A nanobody against a thioredoxin family protein

A phenylalanine near the end of the target chain is the only aromatic residue at our site. It sits on a helix, with aliphatic and charged side chains nearby and an asparagine-rich loop alongside. The target is a thioredoxin family protein from a Candidatus Melainabacteria bacterium, possibly just one domain of it, and the binder is a 112-residue nanobody. Every structure here, and every gain, loss or tie, comes from computation rather than measurement.

Target sequence: MQSIDPVEFEQIVTKTKNSKLIILDIYHDRCESCKQIEPVMEELKNDLSGNPNISFLKYDLSNPLTIYKSRKIAKELDLENLYKAQRYSGVVLFIDNNSKQVIDTLIAEYDITRYRKVIEERFKNLNS

Starting nanobody: EVQLVESGGGLVQAGGSLRLSCVASGITIDSWYLAWYRQPPGNERDWVATILGSVGEYADSVKGRFTVSRDNAKNTLYLQMNSLEPEDTATYYCWDSKARIWGQGTLVTVSS

Predicted starting complex, target first:
């Protein structure tokens, strides 16, 4: 049951609690779309790593242990009901952290400019 | 070589304005994500403002007073700072996500 490094867990929870926008990657290790999304997520994470308002989460559906670890984080962030509603990988959700509502969804999307546009639009709306 | 050079800092009275510049050389400043950070004396480096494509994003402490912008023709990122407060005293740095480099910084001192 010790499923996550306690230091890493606390860092993820603290970063996410302080953010305005959560980018949630719904992932499975046998998902072809997920493999194509992965480099897009890594580039966005690297670009945005110093921005306190944008956080990244992964809901890893690969097996019961990864599901448990993902839901443990979700519970600390008031996202457990949202996670329970998700059935399919290859999907990226954009969540307003204040309302916990999904404000946009990209499905099997491999073009980083689409992700950038969602972030631009939502960040303009969140900050105005 | 690839460099970012900040300039435009100095001593200014509270309520004053300054415009900082970050000029890139050896690389085109066309990254989707560019940011300004600041390091107050004796403290950690803090995020100040970001340009996301063409959309400005700001720390709560500077929102409404600071404006980030980009001039691609001059290969320059700007930070317009209005209504300066003593708490804005810091060394200001720009960051380019494509090159993943910092500039050397420009010092802003706001006197009360």
């Amino acid at each position: 049951m010790q499923s996550i490094d306690p230091v890493e867990f606390e860092q993820i929870v603290t970063k996410t609690k302080n953010s305005k926008l959560i980018i949630l990657d719904i992932y499975h290790d046998r998902c072809e779309s997920c493999k194509q999304i992965e480099p897009v997520m890594e580039e966005l994470k690297n670009d945005l790593s110093g921005n306190p308002n944008i956080s990244f989460l992964k809901y890893d559906l690969s097996n019961p242990l990864t599901i448990y670890k993902s839901r443990k984080i979700a519970k600390e962030l008031d996202l457990e009901n949202l996670y329970k509603a998700q059935r399919y990988s290859g999907v990226v959700l954009f969540i307003d952290n204040n309302s916990k509502q999904v404000i946009d969804t990209l499905i099997a999307e491999y073009d980083i400019t689409r992700y950038r546009k969602v972030i631009e639009e939502r960040f303009k709306n969140l900050n105005s | 070589e690839v460099q970012l050079v900040e300039s435009g800092g100095g001593l200014v009275q509270a309520g004053g304005s300054l415009r900082l510049s970050c000029v890139a050389s050896g690389i085109t400043i066309d990254s989707w994500y560019l940011a300004w950070y600041r390091q107050p004396p004796g403290n950690e480096r803090d995020w100040v403002a970001t340009i996301l494509g063409s959309v400005g994003e700001y720390a709560d402490s500077v929102k409404g007073r600071f404006t980030v912008s980009r001039d691609n023709a001059k290969n320059t990122l700007y930070l317009q700072m209005n209504s300066l407060e003593p708490e804005d005293t810091a060394t200001y740095y720009c960051w380019d996500s494509k090159a993943r480099i910092w500039g050397q910084g420009t010092l802003v001192t706001v006197s009360s």

We number each chain sequentially, without an antibody numbering scheme, and our phenylalanine is F123. Mutations are always in the nanobody. Each trial is built on and compared with the current lead, which at first is the starting design.

1. We begin in CDR2 with L52K/E57S. Both original residues rest against the target's F123, and E57 also hydrogen-bonds to its N51 and N53. The variant is predicted to bind far worse, and no reliable pose emerges. A charged lysine may suit this nonpolar spot poorly, but we cannot separate the two mutations.

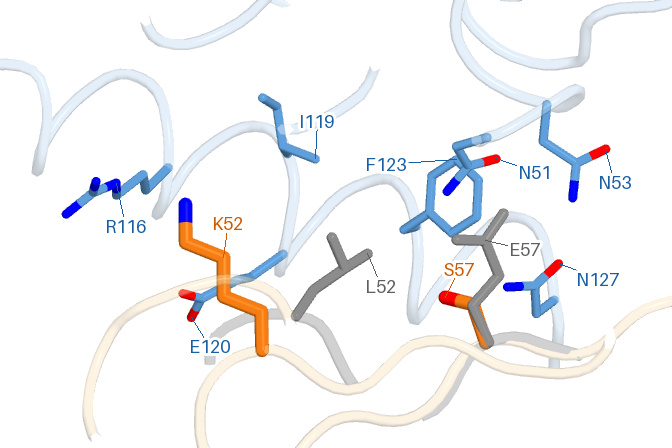
L52K/E57S overlaid on the earlier pose near target N51, N53 and F123, with old side chains gray, new ones orange and target residues blue. Each close-up shows one of several predicted models, with close polar atoms joined by dashes; some don't hold up in repeat predictions, and the text doesn't count them.

2. Consider T50E/R100G. In CDR2, T50 only grazes the target's N51. In CDR3, R100 forms a salt bridge with target D47, lies against N46 and hydrogen-bonds to its backbone. Computed binding goes down. E50 gains a hydrogen bond to N51, but the nanobody's E57 loses its bonds to N51 and N53, and G100 makes no lasting contact. Either mutation could be responsible.

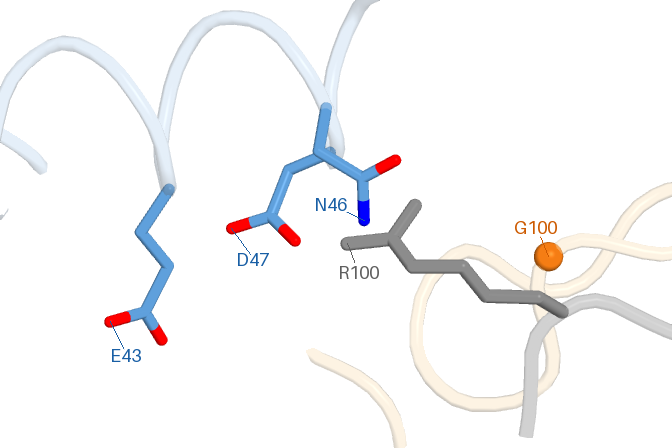
R100G with target E43, N46 and D47.

3. W32F changes a CDR1 tryptophan that nestles among the target's L48, R116, I119 and E120 and hydrogen-bonds to E120. Predicted affinity decreases sharply, and the complex can no longer be modelled with confidence. Phenylalanine is aromatic too, so this spot probably calls for more, such as the larger indole surface or its NH donor.

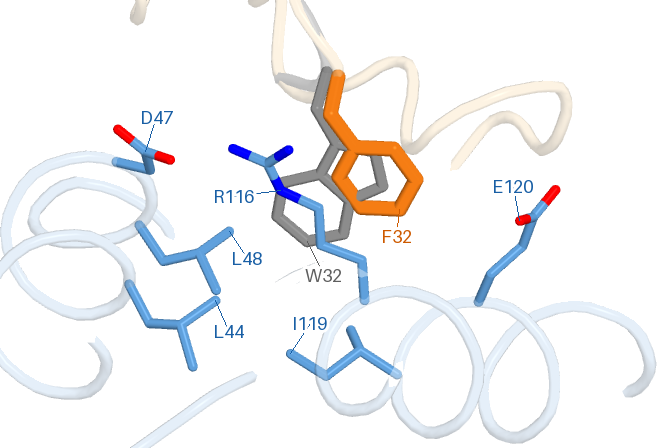
W32F among target L48, R116, I119 and E120.

4. With V55T we alter a CDR2 valine lying against the target's E120 and K124. The mutation is predicted to be damaging. Threonine just brushes K124, and the nanobody's framework loses Y37's hydrogen bond to the target's G50 backbone and D60's salt bridge to target K20. The two side chains have similar shapes, so valine's nonpolar character likely matters, even beside charged residues with their hydrocarbon stems.

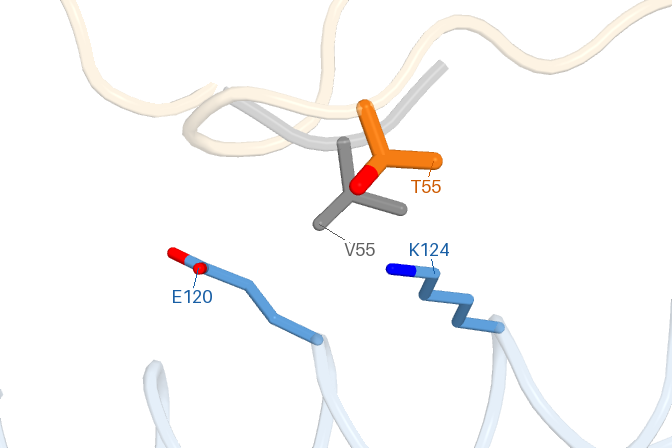
V55T beside target E120 and K124.

5. E57L replaces the glutamate that touches target F123 and hydrogen-bonds to N51 and N53. This variant is predicted to bind better and becomes the current lead. Leucine keeps only the F123 contact. Meanwhile the nanobody's Y33 gains a hydrogen bond to N51, its L52 shifts from F123 to I119, and D60's salt bridge disappears. A nonpolar neighbour for the phenyl ring seems worth more than the polar bonds given up.

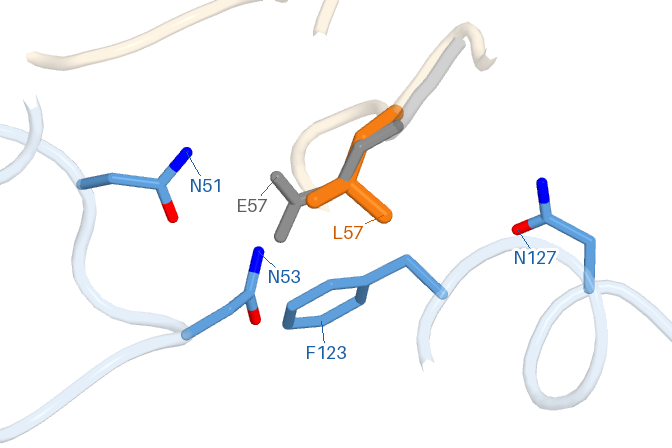
E57L with target N51, N53 and F123.

6. R100H tests the arginine that lies along target N46 and pairs with D47. Computed binding hardly moves, and we keep arginine. Histidine makes only glancing contact with either residue, which suggests that this salt bridge contributes little overall.

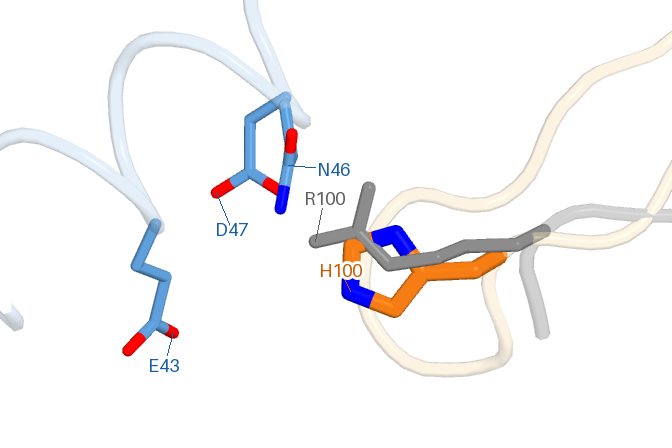
R100H near target N46 and D47.

7. In W32D/R100Y, we replace that same arginine together with the tryptophan set against target L48, R116, I119 and E120. The pair is predicted to be severely damaging, leaving no trustworthy pose. Aspartate is the likelier culprit, being small and charged beside nonpolar residues and the acidic E120, although neither mutation is isolated.

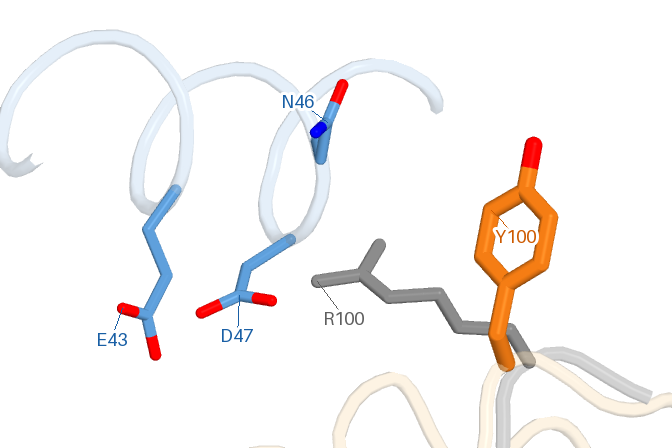
R100Y overlaid on the earlier pose, with target E43, N46 and D47.

8. G56P acts on a CDR2 glycine whose backbone hydrogen-bonds to the target's N127. Predicted affinity increases, and proline joins L57 in the current lead. The N127 bond remains. Farther away, the nanobody's Y33 and Y37 gain hydrogen bonds to the target's L48 backbone, and Y37 also bonds to the S49 backbone while leaving G50. Replacing a flexible glycine may steady the loop and help the nanobody settle.

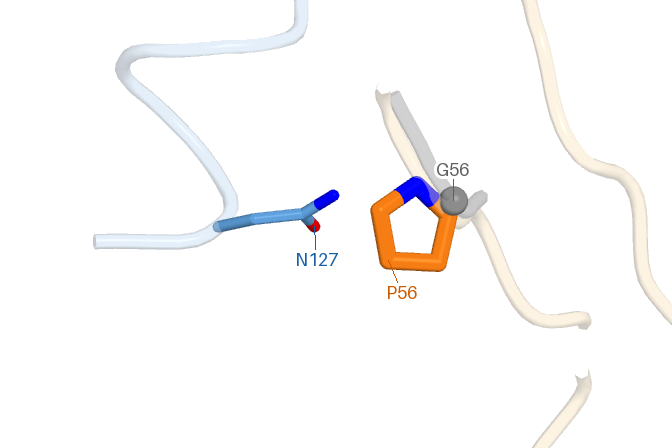
G56P beside target N127.

9. Now take L57W, at the leucine resting on target F123. Computed binding goes down steeply. Tryptophan reaches more of the target, touching K20, N53, F123, L126 and N127, but Y33 and Y37 lose their bonds to the L48 and S49 backbone. The bulky ring probably nudges the nanobody out of register, so a broader local contact can cost more than it earns.

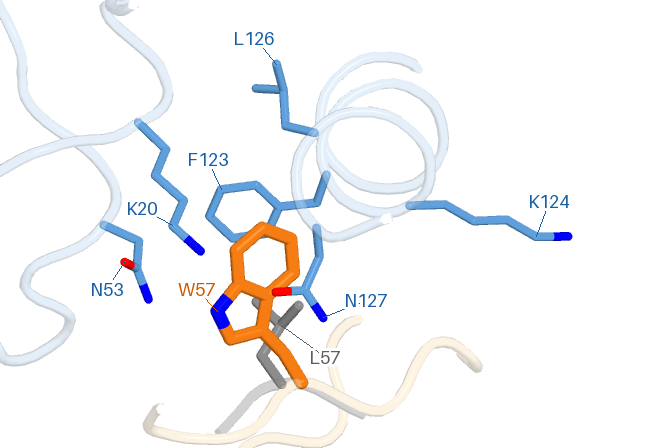
L57W among target K20, N53, F123, L126 and N127.

10. S54E changes a CDR2 serine that skims the target's E120 and K124. It is predicted to be tolerated, with no gain, so serine stays. Glutamate finds no stable partner and presumably faces solvent.

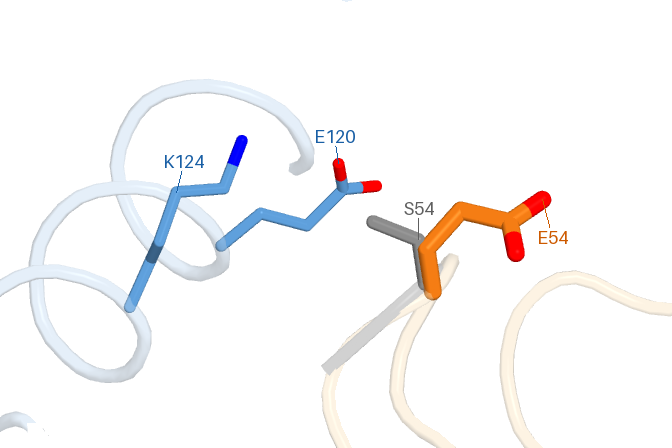
S54E near target E120 and K124.

11. W32Q/L52F changes two residues that share the target's I119. Here W32 also meets D47, L48, R116 and E120, while L52 again touches F123. The variant is predicted to bind much worse, and its placement is uncertain. Losing the indole could be enough, to judge from trial 3, so we learn little about phenylalanine at 52.

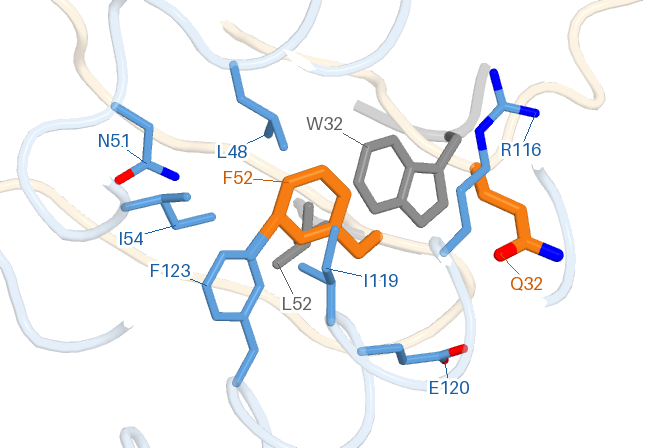
W32Q/L52F with target L48, R116, I119, E120 and F123.

12. S54T/S97K combines the serine skimming target E120 and K124 with a CDR3 serine lying against D47. Predicted affinity decreases by a wide margin. T54 has no persistent contact. K97 forms salt bridges with target E43 and D47 but comes close to the positive R116, and Y33 loses its hydrogen bonds to L48 and N51. Repulsion or crowding may outweigh the new ion pairs, though threonine could share the blame.

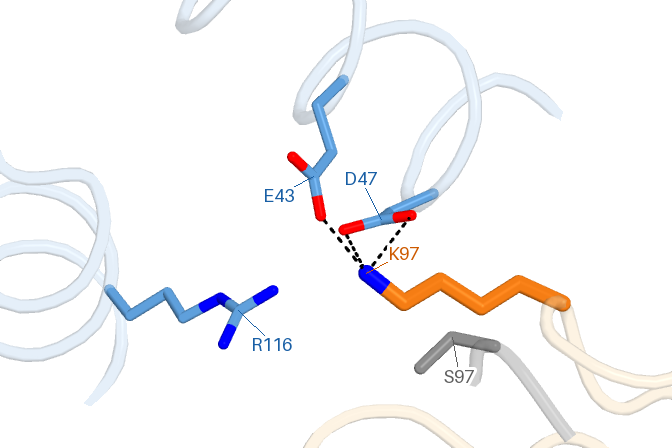
S97K with target E43, D47 and R116.

13. P56F/R100K replaces the proline whose backbone bonds to target N127 and the arginine at N46 and D47. Together they are predicted to be advantageous, and both enter the current lead. Lysine preserves arginine's contacts, while F56 has no consistent contact at all. The target's E120 now hydrogen-bonds to the nanobody's S54, through side chain and backbone, and parts from W32. The new side chains' contacts do not explain the gain, and neither can be credited alone.

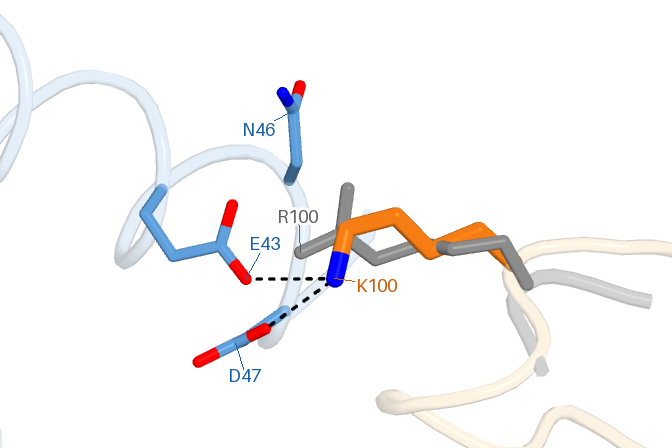
R100K with target E43, N46 and D47.

14. L57R brings us back to the leucine on target F123. The variant is predicted to bind worse. Arginine still touches F123 and also reaches the target's L126, but it places positive charge near the target's K20. Glutamate and tryptophan also trail leucine here, so a neutral, medium-sized side chain appears to fit best.

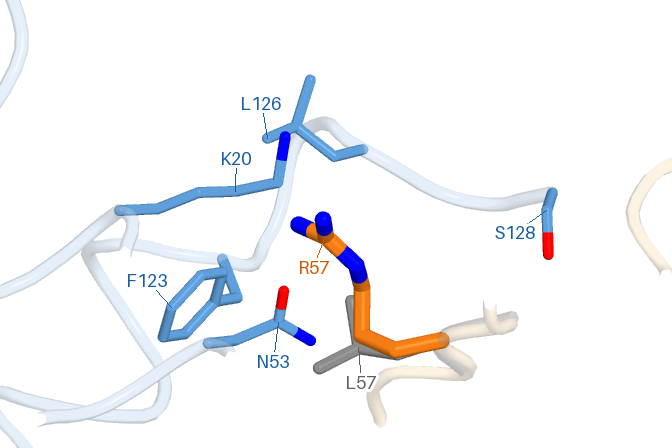
L57R with target K20, F123 and L126.

15. L52D swaps out the leucine that spans the target's I119 and F123. Computed binding goes down drastically, with no dependable pose. Burying a carboxylate against these nonpolar residues, close to E120, is probably costly. This time, unlike in trials 1 and 11, position 52 alone accounts for the loss.

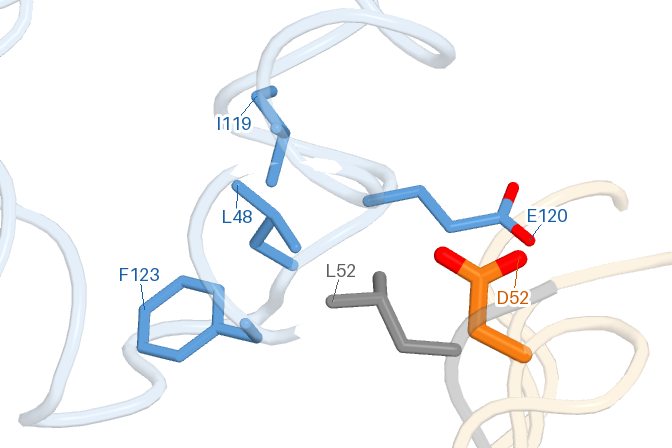
L52D overlaid on the earlier pose, with target L48, I119, E120 and F123.

16. T50H alters a threonine that by now hydrogen-bonds to target N51. Predicted affinity is essentially unchanged, and threonine is retained. Histidine keeps that bond and adds contact with F123, while Y33 loses its bond to the L48 backbone. These effects may roughly cancel.

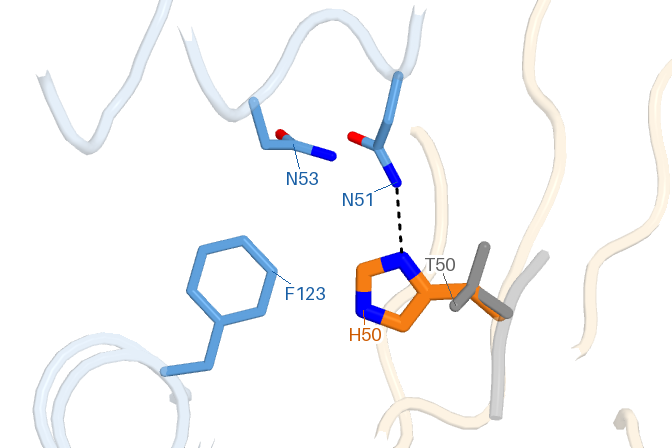
T50H with target N51, N53 and F123.

17. W95R changes a CDR3 tryptophan that lies on the target's S49 and hydrogen-bonds to the D47 backbone. The mutation is predicted to be damaging. Arginine only brushes N46, Y33 and Y37 lose their bonds to the L48 backbone, and Y37 loses its packing against S49. The flat indole probably helps seat this stretch of the target against the tyrosines.

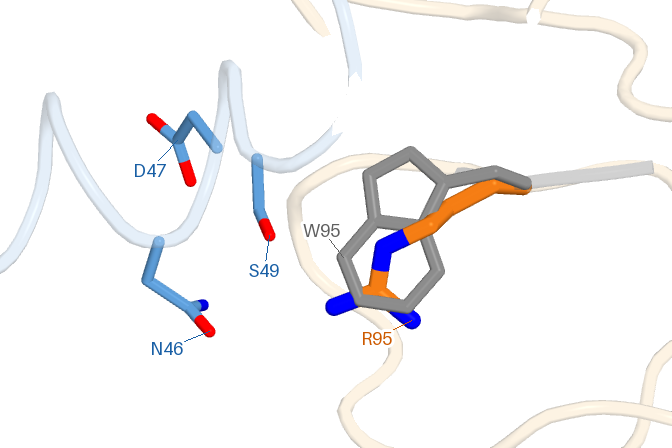
W95R with target N46, D47 and S49.

The best design overall is the lead from trial 13, which differs from the start by G56F/E57L/R100K. It is predicted to bind far better than the starting nanobody, and its interface is modelled with confidence.

Final nanobody: EVQLVESGGGLVQAGGSLRLSCVASGITIDSWYLAWYRQPPGNERDWVATILGSVFLYADSVKGRFTVSRDNAKNTLYLQMNSLEPEDTATYYCWDSKAKIWGQGTLVTVSS

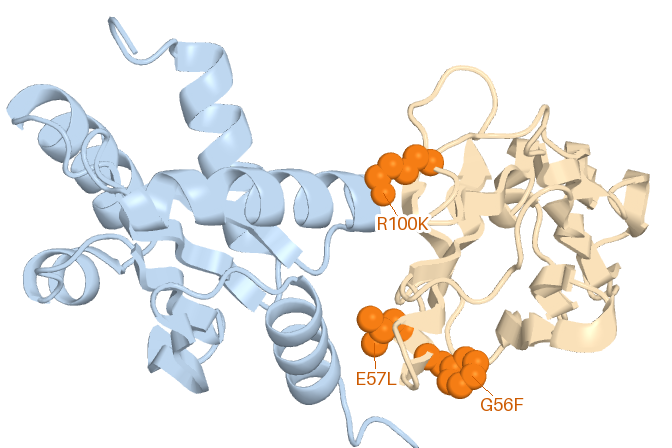
The final complex, with the target pale blue, the nanobody pale orange and the side chains that differ from the start as orange spheres.

So what does this target want? The predictions favor nonpolar cover for its L48, I119 and F123, supplied by the nanobody's tryptophan at 32, leucines at 52 and 57, and valine at 55. They also favor keeping W95, Y33 and Y37 hydrogen-bonded to the target's backbone from D47 to S49, with a hydrogen-bonding side chain at 50 facing N51. There appears to be more freedom at 54, 56 and 100, where the best design has serine, phenylalanine and lysine.

The predictions argue against shrinking W32, putting charge at 52, 57 or 95, making 55 polar, or placing a bulky ring at 57, and they suggest caution with lysine at 97, near the target's R116. Extra contacts and salt bridges do not look worthwhile when they come at the expense of the tyrosines' hydrogen bonds.